The target was an SCP domain-containing protein from Rhodobacterales, with this sequence: MTRIFLLAAAAAVTLSACAPSPLTTTEPRLGADGQPLPRVYNISRADESRILYRMLDSVNALRSQQRLASLELNSQLRAAAATHSRDMSVQNRPWAFGSDGSSPLDRVRNAGYTGEFLGQAISESFETELQTLEAWMDEPGPREIILDPQAREMGFAWLQEPGGKIWWTLVTGAPAGSGAQIAGL

The starting design was a 68-residue minibinder: MTEEEFEKELDKLFKKLKKKLNKIGISFSPYPPDVDLSGKSKETKEKMEKELKKFFKDYLKLKKKLNQ

Folding the sequences together gives this model.
């Protein structure tokens, strides 16, 4: 009986000592043209907090370089961003319109945000949050949203489809009466 | 209507929206599509919201024709 337990078989599994990678995306999938599909950035639930704070920290690093106030996360702006990432996926369109006809301002109000909505940046990609930020910074519209001197609060959310496509949404605002009419003249 | 006809008509709606937003000082980029409101007055934001809602109503009418 104990000889079967010599189990070098069981020990072989544990003694490979490294957790083997899941089999996931190591093998290339082929497109319709017979070429390998690109690797996709897969977001797990374990990654969500890290991605959120990595985006916040990166945005605030860029703002600090411009002598701008840091943004703080706001859960109502994040709820509006999450709603819109889902709406873009449902519509299969990277645009400002909700599937219910809502505007960005409507979504922020519907989430209960009492401050001033300032801007929304969106993206459709297979890439990381930091590559998405780089792309936003390369375009005048999204760059002005990220670097708005009046902004004080940020919401950031995404939805990843089973095929790996990611719908990213960043929303900015300023609390009512907080000094959004700033001293920053 | 065909998918090709739908896409042509939708492109016309985008061009109209872009012109209307530019007239009120709002930059609209169709790729990636975004709207920058930083520094805009409350009046300008309200005008923008009206134009977006008009566009979406026209889009829904157009989409209904595609589905018929």
């Amino acid at each position: 009986m104990t000889r079967i337990f010599l189990l070098a078989a069981a020990a072989a599994v544990t003694l490979s000592a490294c957790a083997p990678s899941p089999l996931t995306t190591t093998e290339p999938r082929l497109g319709a043209d017979g070429q390998p599909l690109p690797r996709v950035y897969n977001i797990s639930r374990a990654d969500e907090s890290r991605i959120l704070y990595r985006m916040l920290d990166s945005v605030n690093a860029l703002r600090s370089q411009q002598r701008l106030a840091s943004l703080e996360l706001n859960s109502q702006l994040r709820a509006a961003a999450a709603t819109h990432s889902r709406d873009m996926s449902v519509q299969n369109r990277p645009w400002a319109f909700g599937s219910d006809g809502s505007s960005p301002l409507d979504r922020v109000r519907n989430a209960g945000y009492t401050g001033e909505f300032l801007g929304q940046a969106i993206s459709e990609s297979f890439e990381t949050e930091l590559q998405t930020l780089e792309a936003w910074m390369d375009e005048p519209g999204p760059r002005e949203i990220i670097l708005d001197p009046q902004a004080r609060e940020m919401g950031f959310a995404w939805l990843q489809e089973p095929g790996g496509k990611i719908w990213w949404t960043l929303v900015t605002g300023a609390p009512a009466g907080s000094g959004a009419q700033i001293a920053g003249l | 209507m065909t998918e090709e006809e739908f896409e042509k008509e939708l492109d016309k709606l985008f061009k109209k929206l872009k012109k209307k937003l530019n007239k009120i000082g709002i930059s609209f980029s169709p790729y990636p599509p975004d709207v920058d409101l930083s520094g805009k007055s409350k009046e300008t934001k309200e005008k923008m919201e009206k134009e977006l809602k008009k566009f979406f109503k026209d889009y829904l009418k157009l989409k209904k024709k595609l589905n018929q």

All structures and changes in binding described here were predicted by computation, and none was checked by experiment.

We begin with two edits in the binder's loop, Pro32 to Met and Asp34 to Trp. The proline had only grazed the target's Ile122, while the aspartate rested on its Pro142. Computed binding went up sharply, and this variant became the template, the design on which further edits were made. Met32 lay against the target's Ala96 and Phe97, with a backbone hydrogen bond to Ala96, and Trp34 covered its Gly141, Pro142 and Ile145. The loop probably fitted more snugly, though neither edit could be credited alone.

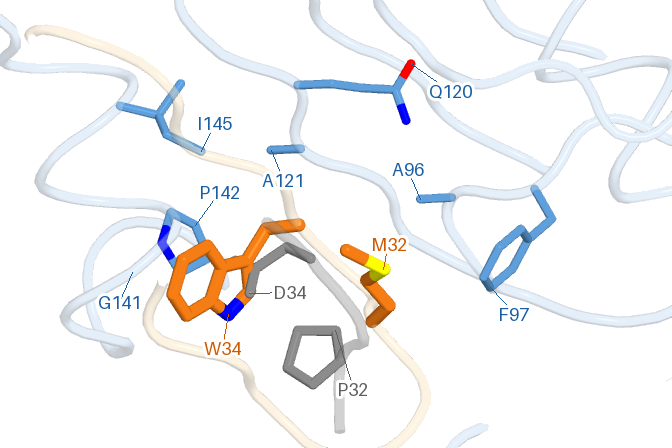
Pro32 to Met and Asp34 to Trp, with old side chains gray, new ones orange, and target residues including Ala96, Phe97 and Pro142 blue. Dashes in these pictures mark polar contacts in a single prediction; some don't hold up in repeat predictions, and the text doesn't count them.

Next came Asp36 to Asn in the loop, with Met48 to Phe and Leu52 to Met in the second helix. Asp36 had touched the target's Ile145, close to its acidic Glu144 and Asp148; Met48 had brushed its Leu105, and Leu52 had met its Phe97. The trio was expected to enhance affinity and became the template. Asn36 kept the Ile145 contact, Phe48 settled onto Leu105, and Met52 added the target's Ala96 and Ser103. Less charge repulsion and fuller packing may both have helped.

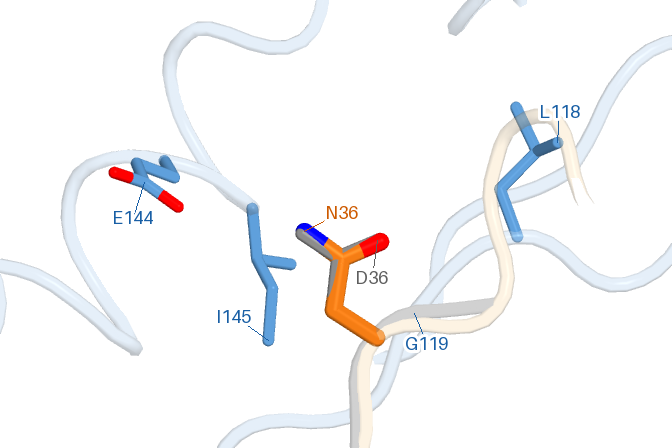
Asp36 to Asn, beside the target's Glu144 and Ile145.

Then Lys45 to Trp replaced a second-helix residue that lay on the target's Leu105 and formed a salt bridge with its Glu116. This variant was predicted to bind more weakly. Tryptophan touched both residues but could not pair charges, and the binder's Leu37 came off Leu105, so the bulky ring may have disturbed nearby packing.

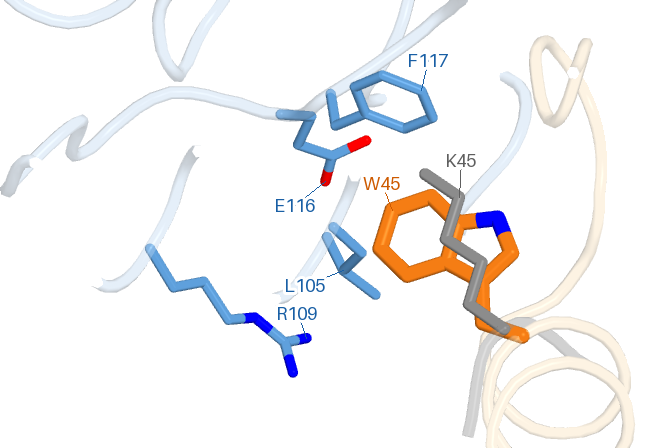
Lys45 to Trp, near the target's Leu105 and Glu116.

Another variant combined Asn36 to His, Met52 to Ile and, farther along the second helix, Tyr59 to Glu. On the target, Asn36 had contacted Ile145, Met52 had spanned Ala96, Phe97 and Ser103, and Tyr59 had leaned on Trp95. Computed binding went down. His36 gained a hydrogen bond to the target's Asp148 and Glu59 a salt bridge to its Arg93, but the binder's Phe14, Phe55 and Phe56 all left Phe97. The polar gains apparently did not repay the lost aromatic packing.

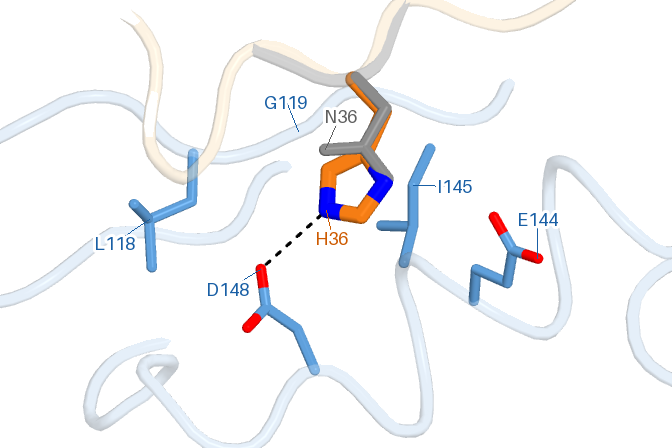
Asn36 to His, with the target's Glu144, Ile145 and Asp148.

What about Tyr59 to Lys alone, replacing that same ring on the target's Trp95? It came out far behind in the prediction. Lysine lay on the target's Phe97 instead, and the binder's Met32 lost its backbone bond to Ala96. Both charged replacements had now given up Trp95, whose broad face probably suited an aromatic partner.

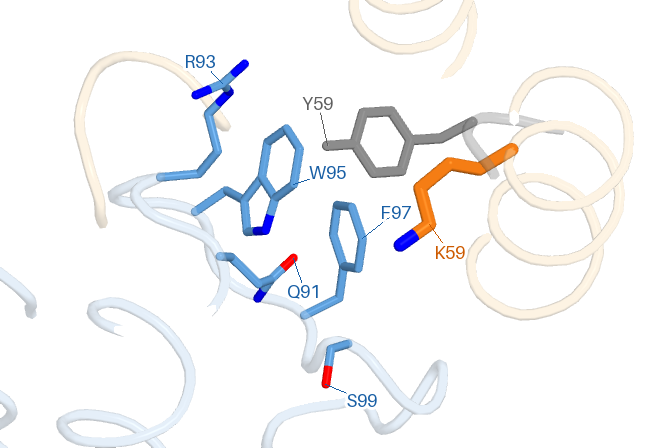
Tyr59 to Lys, near the target's Arg93, Trp95 and Phe97.

Back in the loop, Lys40 to Glu reversed a charge that scarcely reached the target's Glu116. Predicted binding was essentially unchanged, and the template stayed. Glutamate hardly touched Glu116 either, suggesting that this position was too peripheral for charge to matter much.

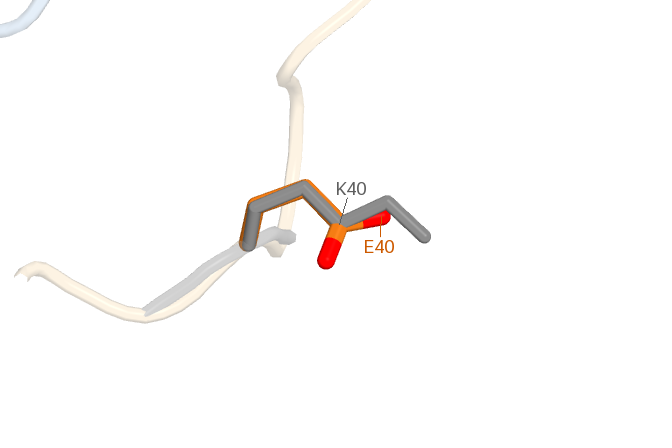
Lys40 to Glu, with no target residue close enough to be drawn.

Met52 to Arg changed the side chain lying across the target's Ala96, Phe97 and Ser103. The edit was expected to reduce affinity. Arginine made a salt bridge with the target's Asp106 and a hydrogen bond to its Gly101 backbone, but left Ala96, while the binder's Glu49 slipped off Leu105. Partly burying a charge may have cost more than those bonds returned.

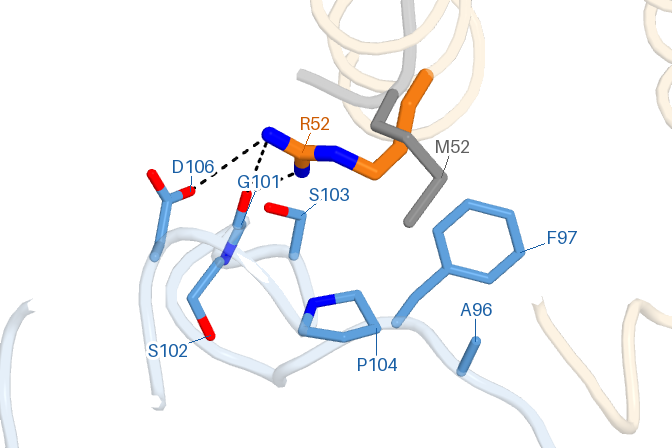
Met52 to Arg, among the target's Phe97, Gly101, Ser103 and Asp106.

Leu17 to Tyr, in the first helix, arrived with Glu49 to Ser in the second. Leu17 had skimmed the target's Phe97. Glu49 had hydrogen-bonded to its Ser103, touched Leu105 and paired with Arg109, although near the acidic Asp106. The variant came out behind in the prediction. Tyr17 found no lasting contact, and Ser49 kept only the hydrogen bond. The binder's Glu46 took over the salt bridge, so lost packing on Leu105, which its Leu37 also left, was one plausible cause.

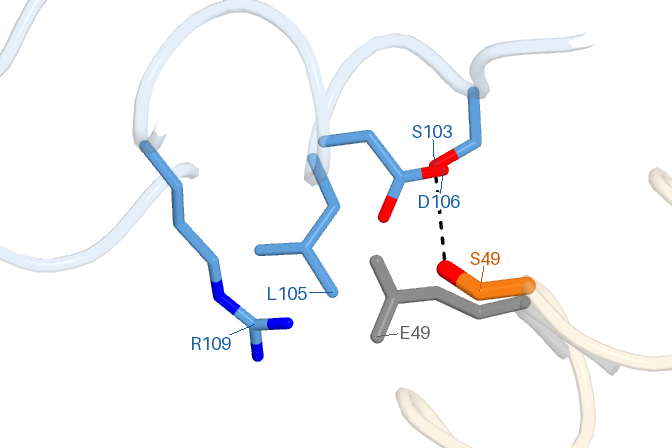
Glu49 to Ser, facing the target's Ser103, Leu105, Asp106 and Arg109.

Now consider Leu37 to Ile, Lys45 to Val and Lys53 to Ile. Leu37 had sat on the target's Leu105 and Phe117, bonding backbone to backbone with its Leu118. Lys45 had engaged Leu105 and Glu116, and Lys53 had grazed the target's Gly101 and Asp106. Computed binding fell. Ile37 kept the backbone bond and Phe117 but left Leu105, Val45 lost the salt bridge, and Ile53 held no stable contact. Thinner coverage of Leu105 may again have contributed.

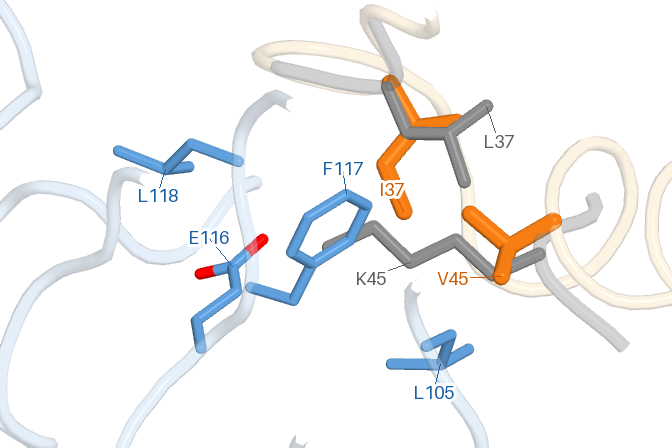
Leu37 to Ile and Lys45 to Val, by the target's Leu105, Glu116 and Phe117.

Phe56 to Ser exchanged a second-helix ring that rested on the target's Phe97, Ser99 and Gly101. The variant was predicted to bind much more weakly. Serine reached only Gly101, and the binder's Met32 and Glu49 lost their hydrogen bonds to the target. A large side chain here seemed to help seat the wider interface.

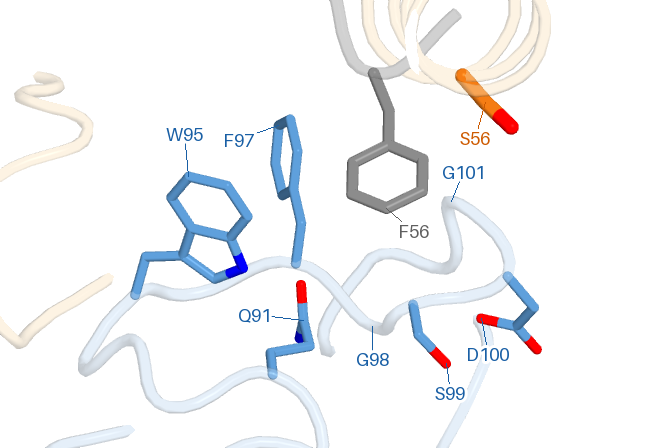
Phe56 to Ser, beside the target's Phe97, Ser99 and Gly101.

Trp34 to Glu revisited the loop position covering the target's Gly141, Pro142 and Ile145. It came out ahead in the prediction and became the template. Glutamate touched the same residues, so the ring was evidently dispensable, but the contacts did not explain the gain.

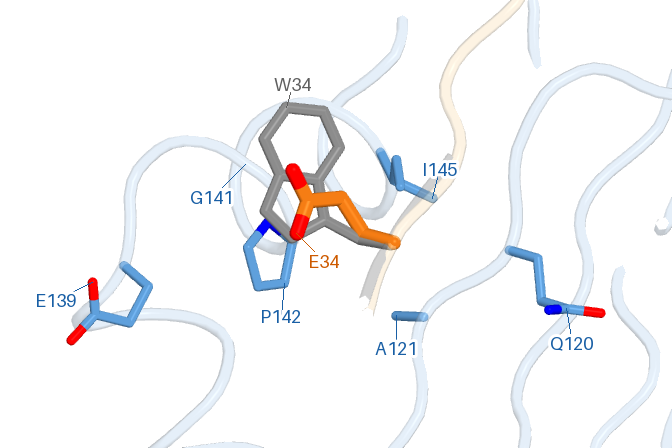
Trp34 to Glu, against the target's Gly141, Pro142 and Ile145.

Three loop edits followed: Tyr31 to Gln, Asn36 to Met and Ser38 to Asn. Tyr31 had brushed the target's Trp95, Asn36 had touched its Ile145, and Ser38 had hydrogen-bonded to its Leu118 backbone and Asp148. Computed binding went down steeply. Asn38 preserved those bonds and Met36 spread onto the target's Glu144 and Asp148, but Gln31 made no steady contact and the binder's Met32 detached from Ala96. A shifted loop, or a greasy side chain among acids, could have been responsible.

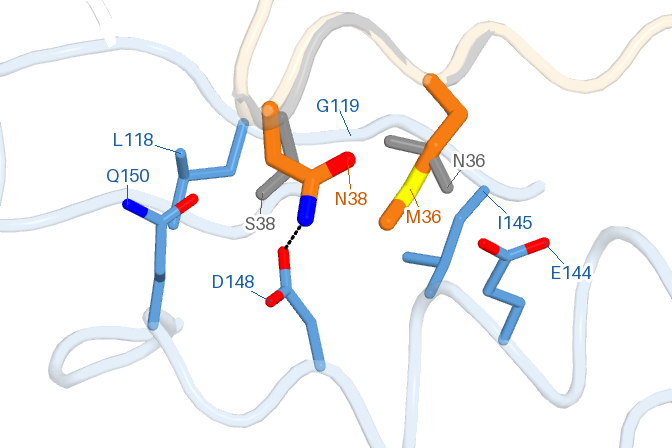
Asn36 to Met and Ser38 to Asn, near the target's Leu118, Glu144 and Asp148.

With Phe56 to Trp, we return to the ring on the target's Phe97, Ser99 and Gly101. Expected affinity stayed about level, and the template kept phenylalanine. Tryptophan retained those contacts and added the target's Trp95 and Asp100, suggesting that the smaller ring already supplied the useful packing.

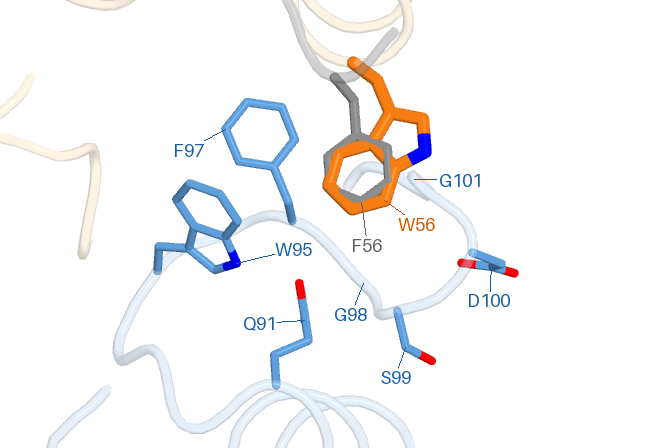
Phe56 to Trp, among the target's Trp95, Phe97 and Asp100.

Leu10 to Phe, in the first helix, came with Lys45 to Ser and Met52 to Ala. On the target, Leu10 had hardly reached Arg93, Lys45 had held Leu105 and Glu116, and Met52 had touched Phe97 and Ser103. Computed binding held roughly steady, and the edits were not kept. Phe10 lay against Arg93 and Trp95, while the shortened residues largely let go. Either the gain offset the losses, or those contacts mattered little.

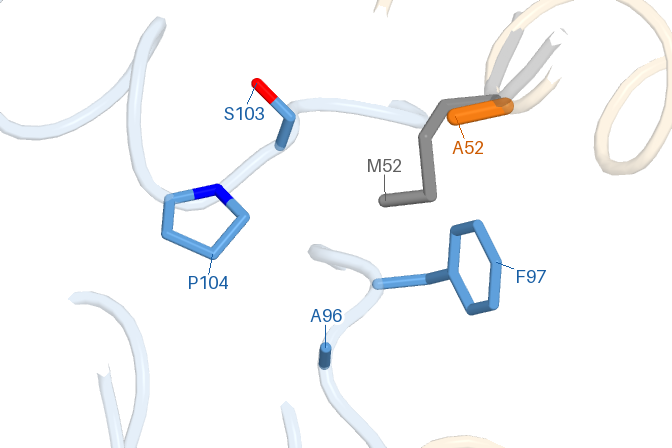
Met52 to Ala, near the target's Phe97 and Ser103.

Phe55 to Ala replaced a second-helix ring touching the target's Trp95 and Phe97. The prediction was for weaker binding. Alanine kept only Phe97, and the binder's Met32 lost both Ala96 and Phe97, so the ring probably supported the loop as well as covering Trp95.

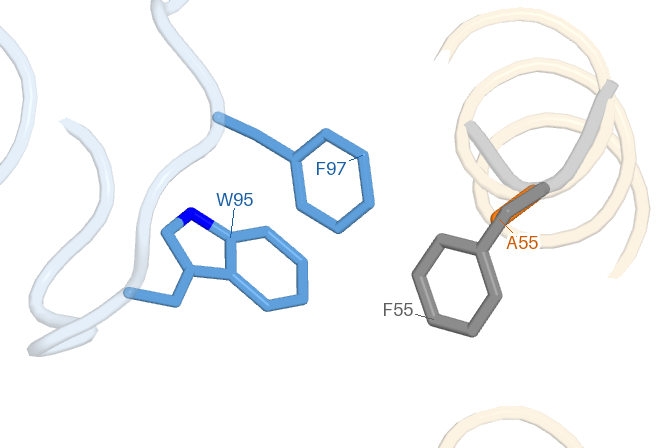
Phe55 to Ala, beside the target's Trp95 and Phe97.

The best design overall therefore carried Pro32 to Met, Asp34 to Glu by way of Trp, Asp36 to Asn, Met48 to Phe and Leu52 to Met. It was predicted to bind far more tightly than the start, through a confidently modelled interface, and its sequence was: MTEEEFEKELDKLFKKLKKKLNKIGISFSPYMPEVNLSGKSKETKEKFEKEMKKFFKDYLKLKKKLNQ

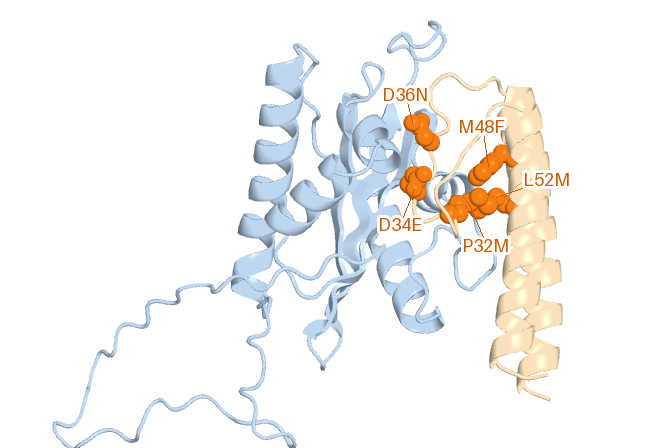
The final complex, with the target pale blue, the binder pale orange, and side chains that differ from the start as orange spheres.

So what did this target want? The predictions favored aromatic side chains at binder positions 55, 56 and 59, joining Phe14 around the target's Trp95 and Phe97. They favored a loop making backbone hydrogen bonds from Met32, Val35, Leu37 and Ser38 to the target's Ala96, Gln120 and Leu118, with glutamate preferred over tryptophan at 34. Less certainly, because the edits came in groups, they favored neutral, polar Asn36 beside the target's acids, and Leu37, Phe48 and Glu49 covering its Leu105.

They disfavored small residues at binder positions 55 and 56, a charge at 59, arginine at 52 and tryptophan at 45. Every variant that lost the Met32 backbone bond fell behind in computed binding, and new salt bridges did not rescue those that gave up packing.